# Shaping a nanobody against an IS30-like HTH protein

The target is a transposase IS30-like HTH domain-containing protein from Paracoccaceae, possibly a single domain of it.

Target sequence: MNSHSGNVELNTIKVHRTSLTHEEAILVWRLRQRGDKQHIIAAKLGVNPGRVADVLTGKTHKNACQISTR

Starting nanobody, numbered sequentially: QVQLVESGGGLVQAGGSLRLSCAASGATFGLVLMTWFRQAPGKEREFVAAVFIDDGATTYLPSVKGRFTISRDNAKNTVYLQMSSLKPEDTAVYYCGGLQWSSGGGPRLYSYWGQGTQVTVSS

Folding the sequences together gives this model.
Amino acid sequence: MNSHSGNVELNTIKVHRTSLTHEEAILVWRLRQRGDKQHIIAAKLGVNPGRVADVLTGKTHKNACQISTR
Amino acid sequence: QVQLVESGGGLVQAGGSLRLSCAASGATFGLVLMTWFRQAPGKEREFVAAVFIDDGATTYLPSVKGRFTISRDNAKNTVYLQMSSLKPEDTAVYYCGGLQWSSGGGPRLYSYWGQGTQVTVSS
Repeated sequence: MNSHSGNVELNTIKVHRTSLTHEEAILVWRLRQRGDKQHIIAAKLGVNPGRVADVLTGKTHKNACQISTR
Repeated sequence: QVQLVESGGGLVQAGGSLRLSCAASGATFGLVLMTWFRQAPGKEREFVAAVFIDDGATTYLPSVKGRFTISRDNAKNTVYLQMSSLKPEDTAVYYCGGLQWSSGGGPRLYSYWGQGTQVTVSS
């Protein structure tokens, strides 16, 4: 059961929320490889575009870009 | 909606090999990515490997790359983790995970994981 403690975040929940999981970061890079722009990726994942930008600039999840196409 | 069941864990000596399996069942349409995680006692859950369902592309935790291989069968509902050159630090409960696109009103992903299977590597 999600119980908010008075958070003012638009989509914050207690367990997960304002950050991407590593799996989501891997998916971010995959979508980028396929041509989606950052705001489209953010919309698909339902997260702040800044979180997507952090992944794509290497600030977070630095190894998520290492996807072998084979 | 999706059930994931891991198997193949056990006790193995350092340097040994083990193959984990993850069977996915239920409403699997829209699965994008299947993953392996691990969690040792007192530690946070750690990503190990993932495979994309559509084309088989893979990615690995750097410390296991070259030792572990993620793969899936032609049916696309079972994923394997072949572990070789095992080390005591690989000891953990290994969980299978999955990401699935929502087809509904939100542009969201459903996240699933199984019960886990214990891998113990003795020196």

All structures and binding effects here are computed, not measured.

## The CDR2 loop and CDR3 position 109

Problem. Binder F52 rests against target I26, L27, R30 and I67, while binder T58 shares a backbone hydrogen bond with target S68. How would binding shift with F52Q/T58Y?

Solution. It would likely weaken sharply, so the starting design remains the incumbent, the best so far. No reliable binding arrangement emerges. Polar glutamine may suit this largely hydrophobic patch poorly, but the swaps cannot be separated.

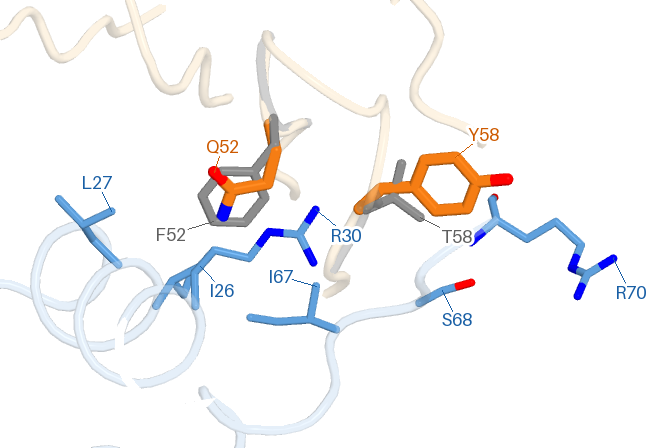
F52Q/T58Y overlaid on the earlier pose, with old side chains gray, new ones orange, and target I26, L27, R30, I67, S68 and R70 blue. Here and below, any dashes link polar atoms that lie close in one sampled model; some don't hold up in repeat predictions, and the text doesn't count them.

Problem. Binder F52 and L109 both touch target L27, and L109 also meets target L45. Assess whether F52Y/L109Y damages binding.

Solution. It does; predicted binding suffers badly, and the variant cannot be placed with confidence. Burying a hydroxyl at 52 or adding bulk at 109 could be responsible.

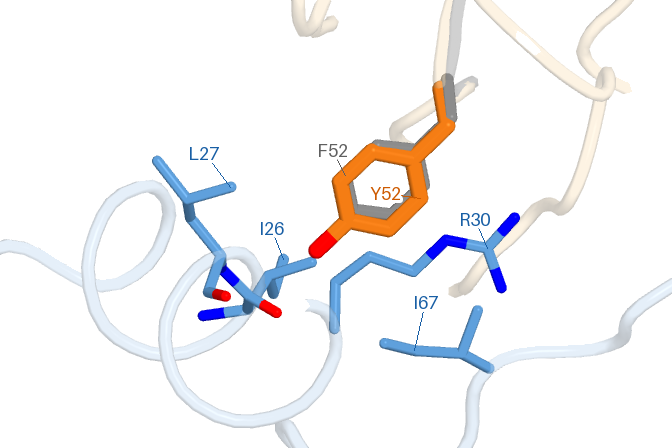
F52Y overlaid on the earlier pose, beside target I26, L27, R30 and I67.

Problem. Is F52M/T58R, which alters the ring on the hydrophobic patch and the partner of target S68, a neutral change?

Solution. No, it is predicted to be detrimental. The binder shifts, its M52 retaining only target R30 and its R58 just grazing target Q66. Reduced hydrophobic coverage is a plausible cause.

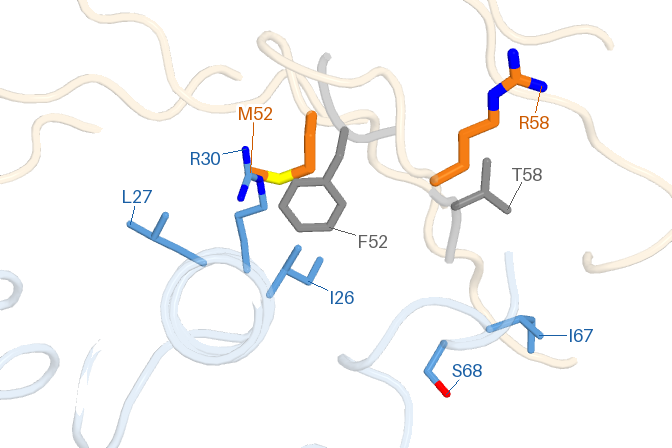
F52M/T58R beside target I26, L27, R30, I67 and S68.

Problem. Does F52L, replacing the ring against target I26, L27, R30 and I67, render the binder less effective?

Solution. Yes, far less effective in the prediction, with no dependable pose. Leucine is also hydrophobic, so phenylalanine's size and flat shape probably matter.

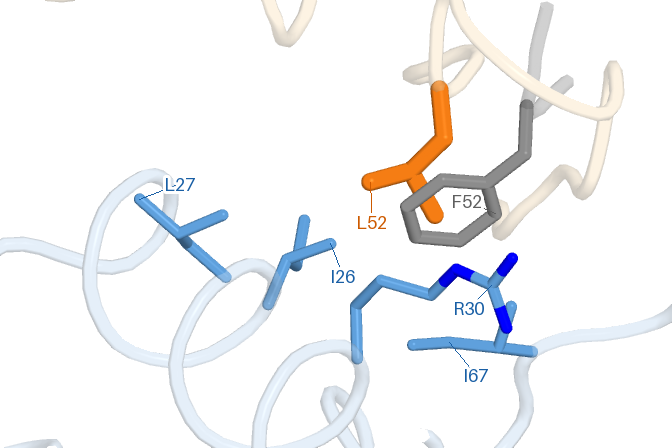
F52L among target I26, L27, R30 and I67.

Problem. At that same patch, would F52P tighten or loosen the grip?

Solution. Loosen it greatly, the prediction says, leaving no convincing complex. Proline probably lacks the reach and may distort the backbone. The starting design is still the incumbent.

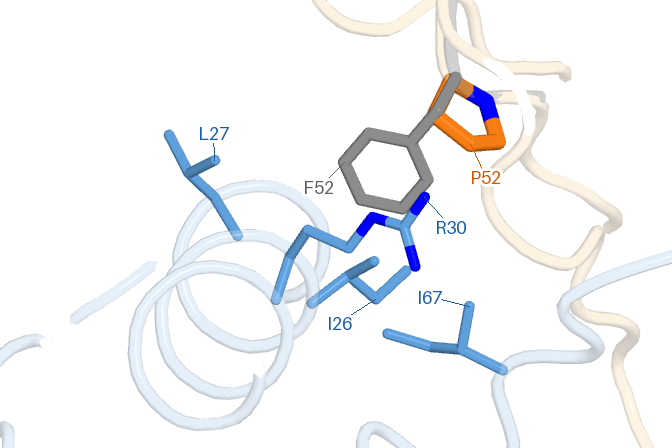
F52P superimposed on the earlier pose, with target I26, L27, R30 and I67.

Problem. Binder L109 lies against target L27 and L45. How would binding shift with L109T?

Solution. It would probably strengthen, and this variant becomes the incumbent. Binder T109 only brushes target T12, E24 and L45, but the pose moves: binder L99 gains target L27, and binder R108 gains target K44 and L45. A smaller residue may let the rest of CDR3 settle closer.

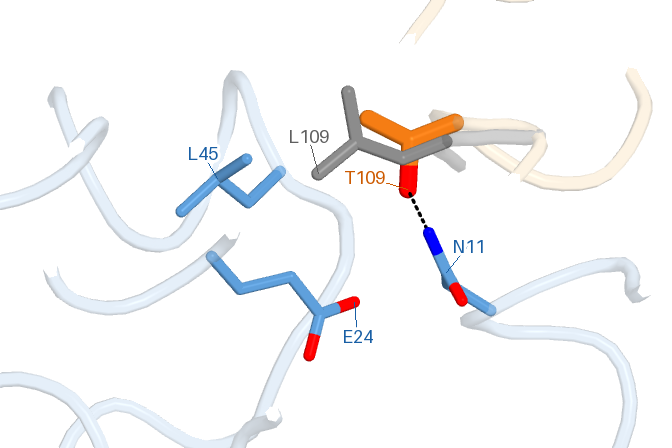
L109T near target N11, E24 and L45, with the old binder overlaid on the new pose.

Problem. In the new incumbent, F52 still spans target I26, L27, R30 and I67. Assess whether F52M alone damages binding.

Solution. It does; modelled binding suffers. Binder M52 keeps only target R30, and binder T59 loses target I67, although binder T35 gains target E23. A flexible chain apparently cannot cover what the ring does.

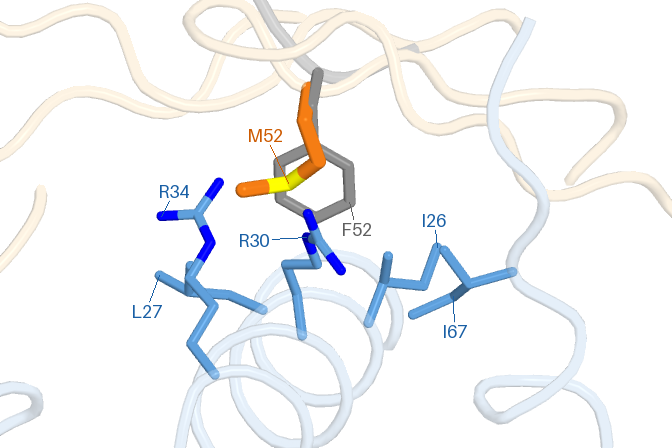
F52M beside target I26, L27, R30, R34 and I67.

## Around the hydrophobic patch

Problem. Binder T59 touches target I26 and I67 and hydrogen-bonds to the backbone of target Q66; binder G106 has no lasting contact. Is T59N/G106L neutral for binding?

Solution. No, it is predicted to be beneficial, and both swaps join the incumbent. Binder N59 touches target I26 and Q66 and hydrogen-bonds to the target backbone at N63, A64 and Q66. Binder L106 reaches target V15. An amide suits exposed backbone and leucine adds nonpolar surface, so either or both may help.

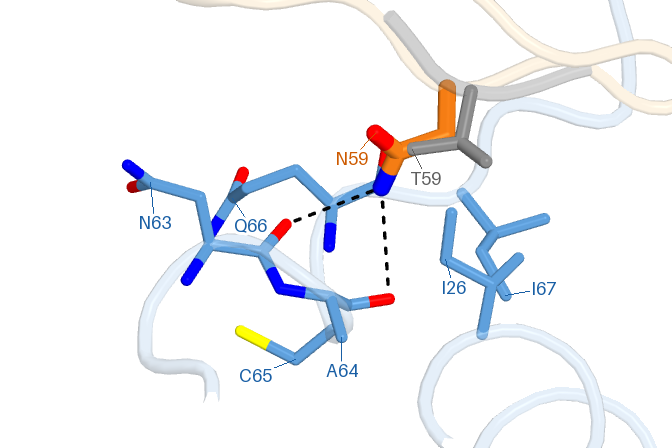
T59N beside target I26, N63, A64, C65, Q66 and I67.

Problem. Binder F52 retains its usual partners. Does F52L render this incumbent less effective?

Solution. Yes, predicted binding is far poorer, again without a trustworthy pose. The gains elsewhere do not seem to make the ring dispensable.

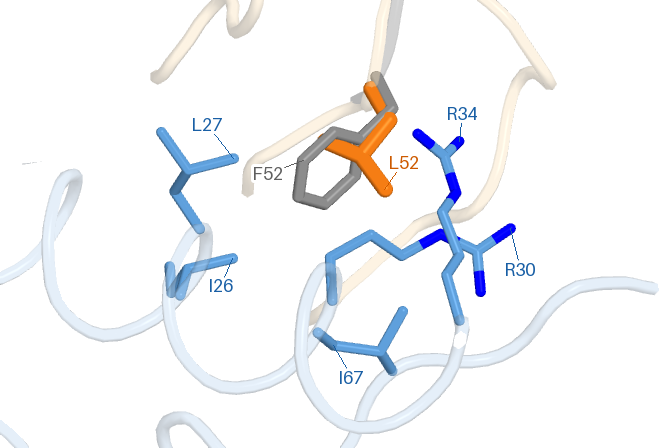
F52L overlaid on the earlier pose, with target I26, L27, R30, R34 and I67.

## Loop positions in CDR3 and CDR1

Problem. Binder S103, in CDR3, has no regular target partner. Would S103T tighten or loosen the grip?

Solution. Neither, likely, and the incumbent stays. Threonine finds no partner either, so its extra methyl presumably goes unused.

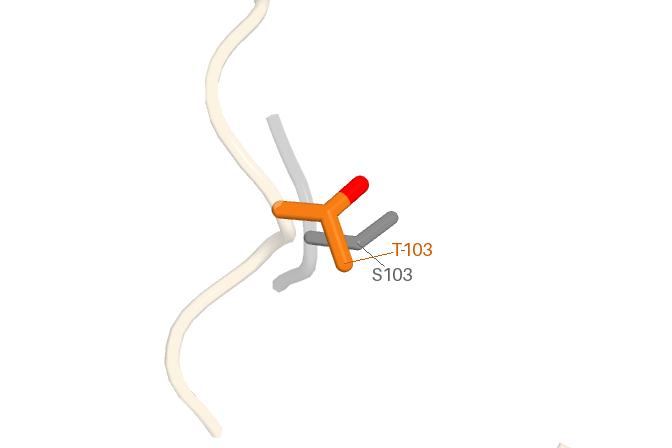
S103T, with no target residue close enough to draw.

Problem. Binder G30, in CDR1, makes no persistent target contact. How would binding shift with G30R?

Solution. It would probably not shift, and the swap is dropped. Despite its length and charge, the arginine seems to find nothing to hold.

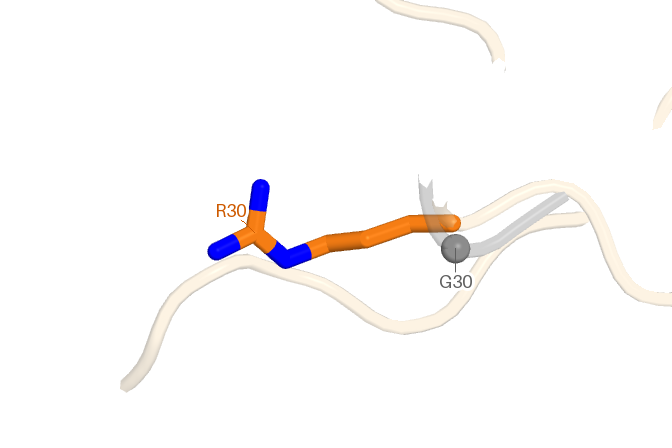
G30R, with no target residue near enough to appear.

## CDR2 position 59 and the CDR3 loop

Problem. Binder T58 pairs with the backbone of target S68, while binder N59 bonds to target N63, A64 and Q66. Assess whether T58G/N59S damages binding.

Solution. It does; binding is expected to suffer. Binder G58 preserves the backbone pairing, but S59 keeps only the contact with target I26 and the bond to target Q66. Serine may be too short to span this loop, though glycine's flexibility could also cost something.

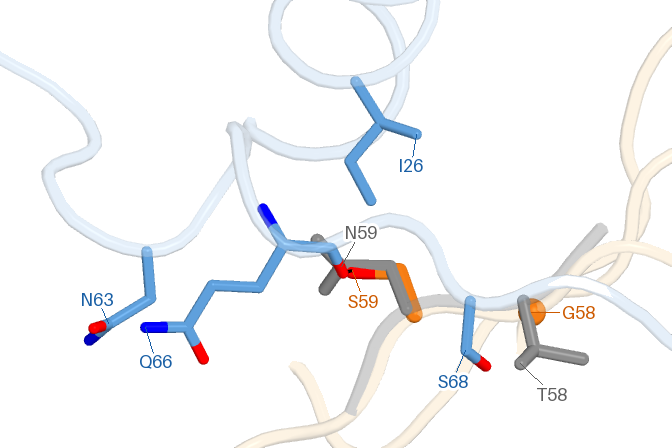
T58G/N59S near target I26, N63, Q66 and S68, with the old binder overlaid on the new pose.

Problem. Binder N59 holds that same loop, and binder L99 lies against target E23, E24 and L27. Is N59E/L99F neutral?

Solution. No, it is predicted to be highly detrimental, with no reliable complex. Glutamate's charged side chain cannot donate hydrogen bonds to backbone carbonyls, and phenylalanine may crowd its site; either could explain the loss.

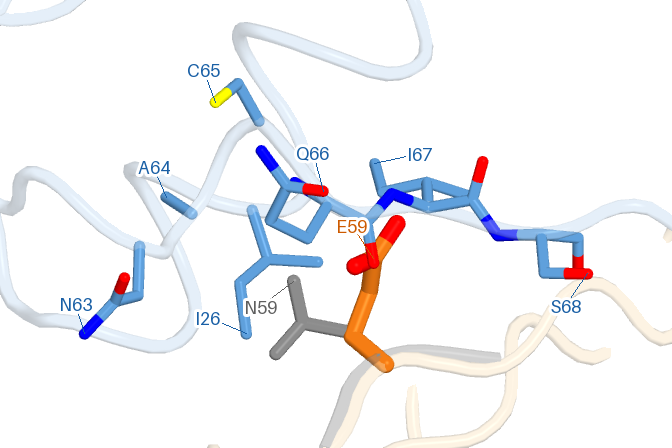
N59E overlaid on the earlier pose, beside target I26 and N63 through S68.

Problem. Binder Y110 has no sustained target contact. Does Y110K render the binder less effective?

Solution. No, it is predicted to be more effective, and becomes the incumbent. Binder K110 also lacks a partner, so direct contacts do not explain the gain. The effect may be indirect: binder L106 gains target H16 and G46, and binder P107 gains target R17, while binder R108 stops packing against target K44.

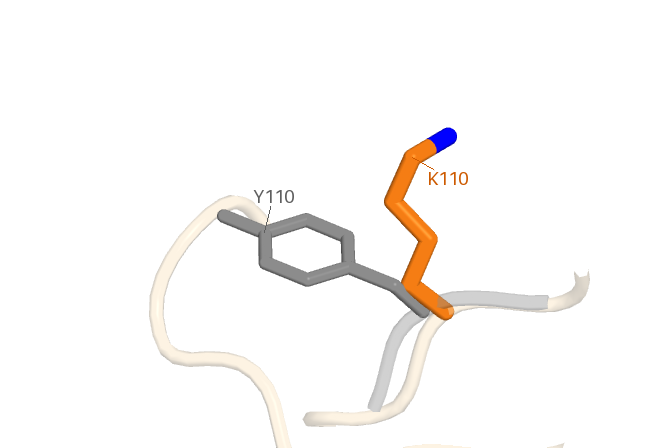
Y110K, with no target residue within drawing range.

Problem. Binder L99 touches target E23, E24 and L27; binder R108 bonds to the target backbone at A43, K44 and L45. Would L99K/R108D tighten or loosen the grip?

Solution. Loosen it severely, as modelled. Salt bridges form from binder K99 to target E24 and from binder D108 to target K14. However, the pose shifts, position 108 loses its bonds to target A43 and L45, binder D55 loses target R34, and binder N59 loses target A64. The new charge pairs apparently cannot repay that disruption.

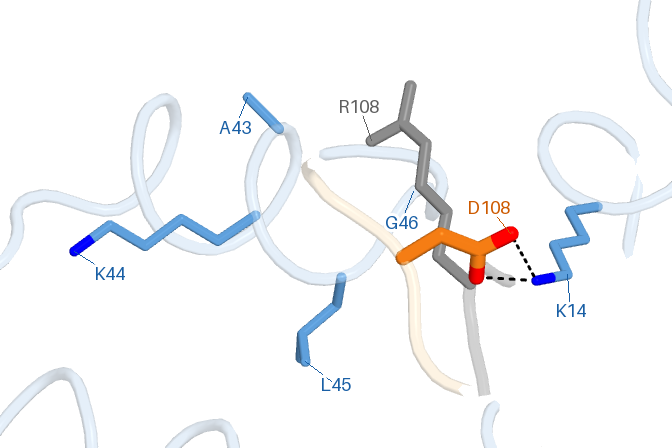
R108D beside target K14, A43, K44, L45 and G46.

Problem. Binder Q100 does not consistently touch the target. How would binding shift with Q100W?

Solution. Probably very little, so the incumbent stands. Tryptophan gains no partner, and the losses elsewhere, including binder L33 against target I26, appear tolerable.

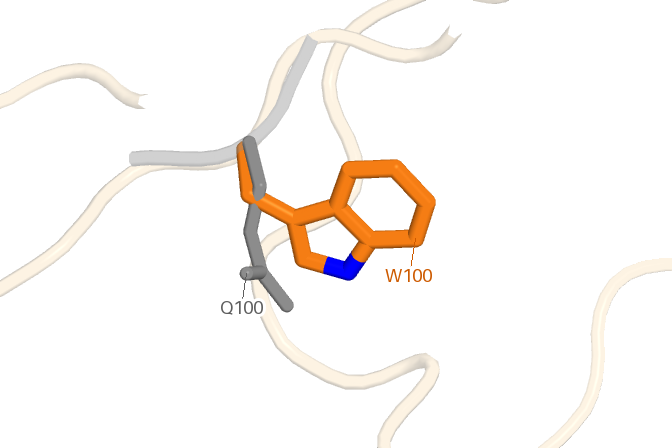
Q100W, with no target residue close enough to show.

## The whole interface

The best design carries T59N/G106L/L109T/Y110K and is predicted to bind far better than the start, in a confidently modelled complex.

Final sequence: QVQLVESGGGLVQAGGSLRLSCAASGATFGLVLMTWFRQAPGKEREFVAAVFIDDGATNYLPSVKGRFTISRDNAKNTVYLQMSSLKPEDTAVYYCGGLQWSSGGLPRTKSYWGQGTQVTVSS

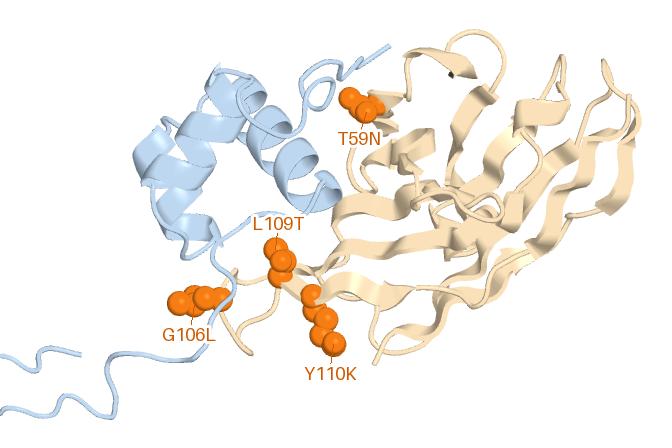
The final complex, with the target pale blue, the binder pale orange and side chains that differ from the start as orange spheres.

The predictions favor phenylalanine at binder position 52, covering target I26, L27, R30 and I67. Nearby, the acidic binder residues D54 and D55 pair with target arginines, though neither is varied. Asparagine appears to suit position 59, facing the target's N63 to Q66 backbone, but its gain comes together with leucine at 106.

In CDR3, the predictions favor threonine over leucine at 109 and lysine over tyrosine at 110. The favored design also keeps hydrophobic L99 and W101 against target L27, and R108 along the target's A43 to L45 backbone. The predictions argue against replacing F52 and against the pairs T58G/N59S, N59E/L99F and L99K/R108D, while the larger side chains tried at binder positions 30, 100 and 103 bring no clear benefit.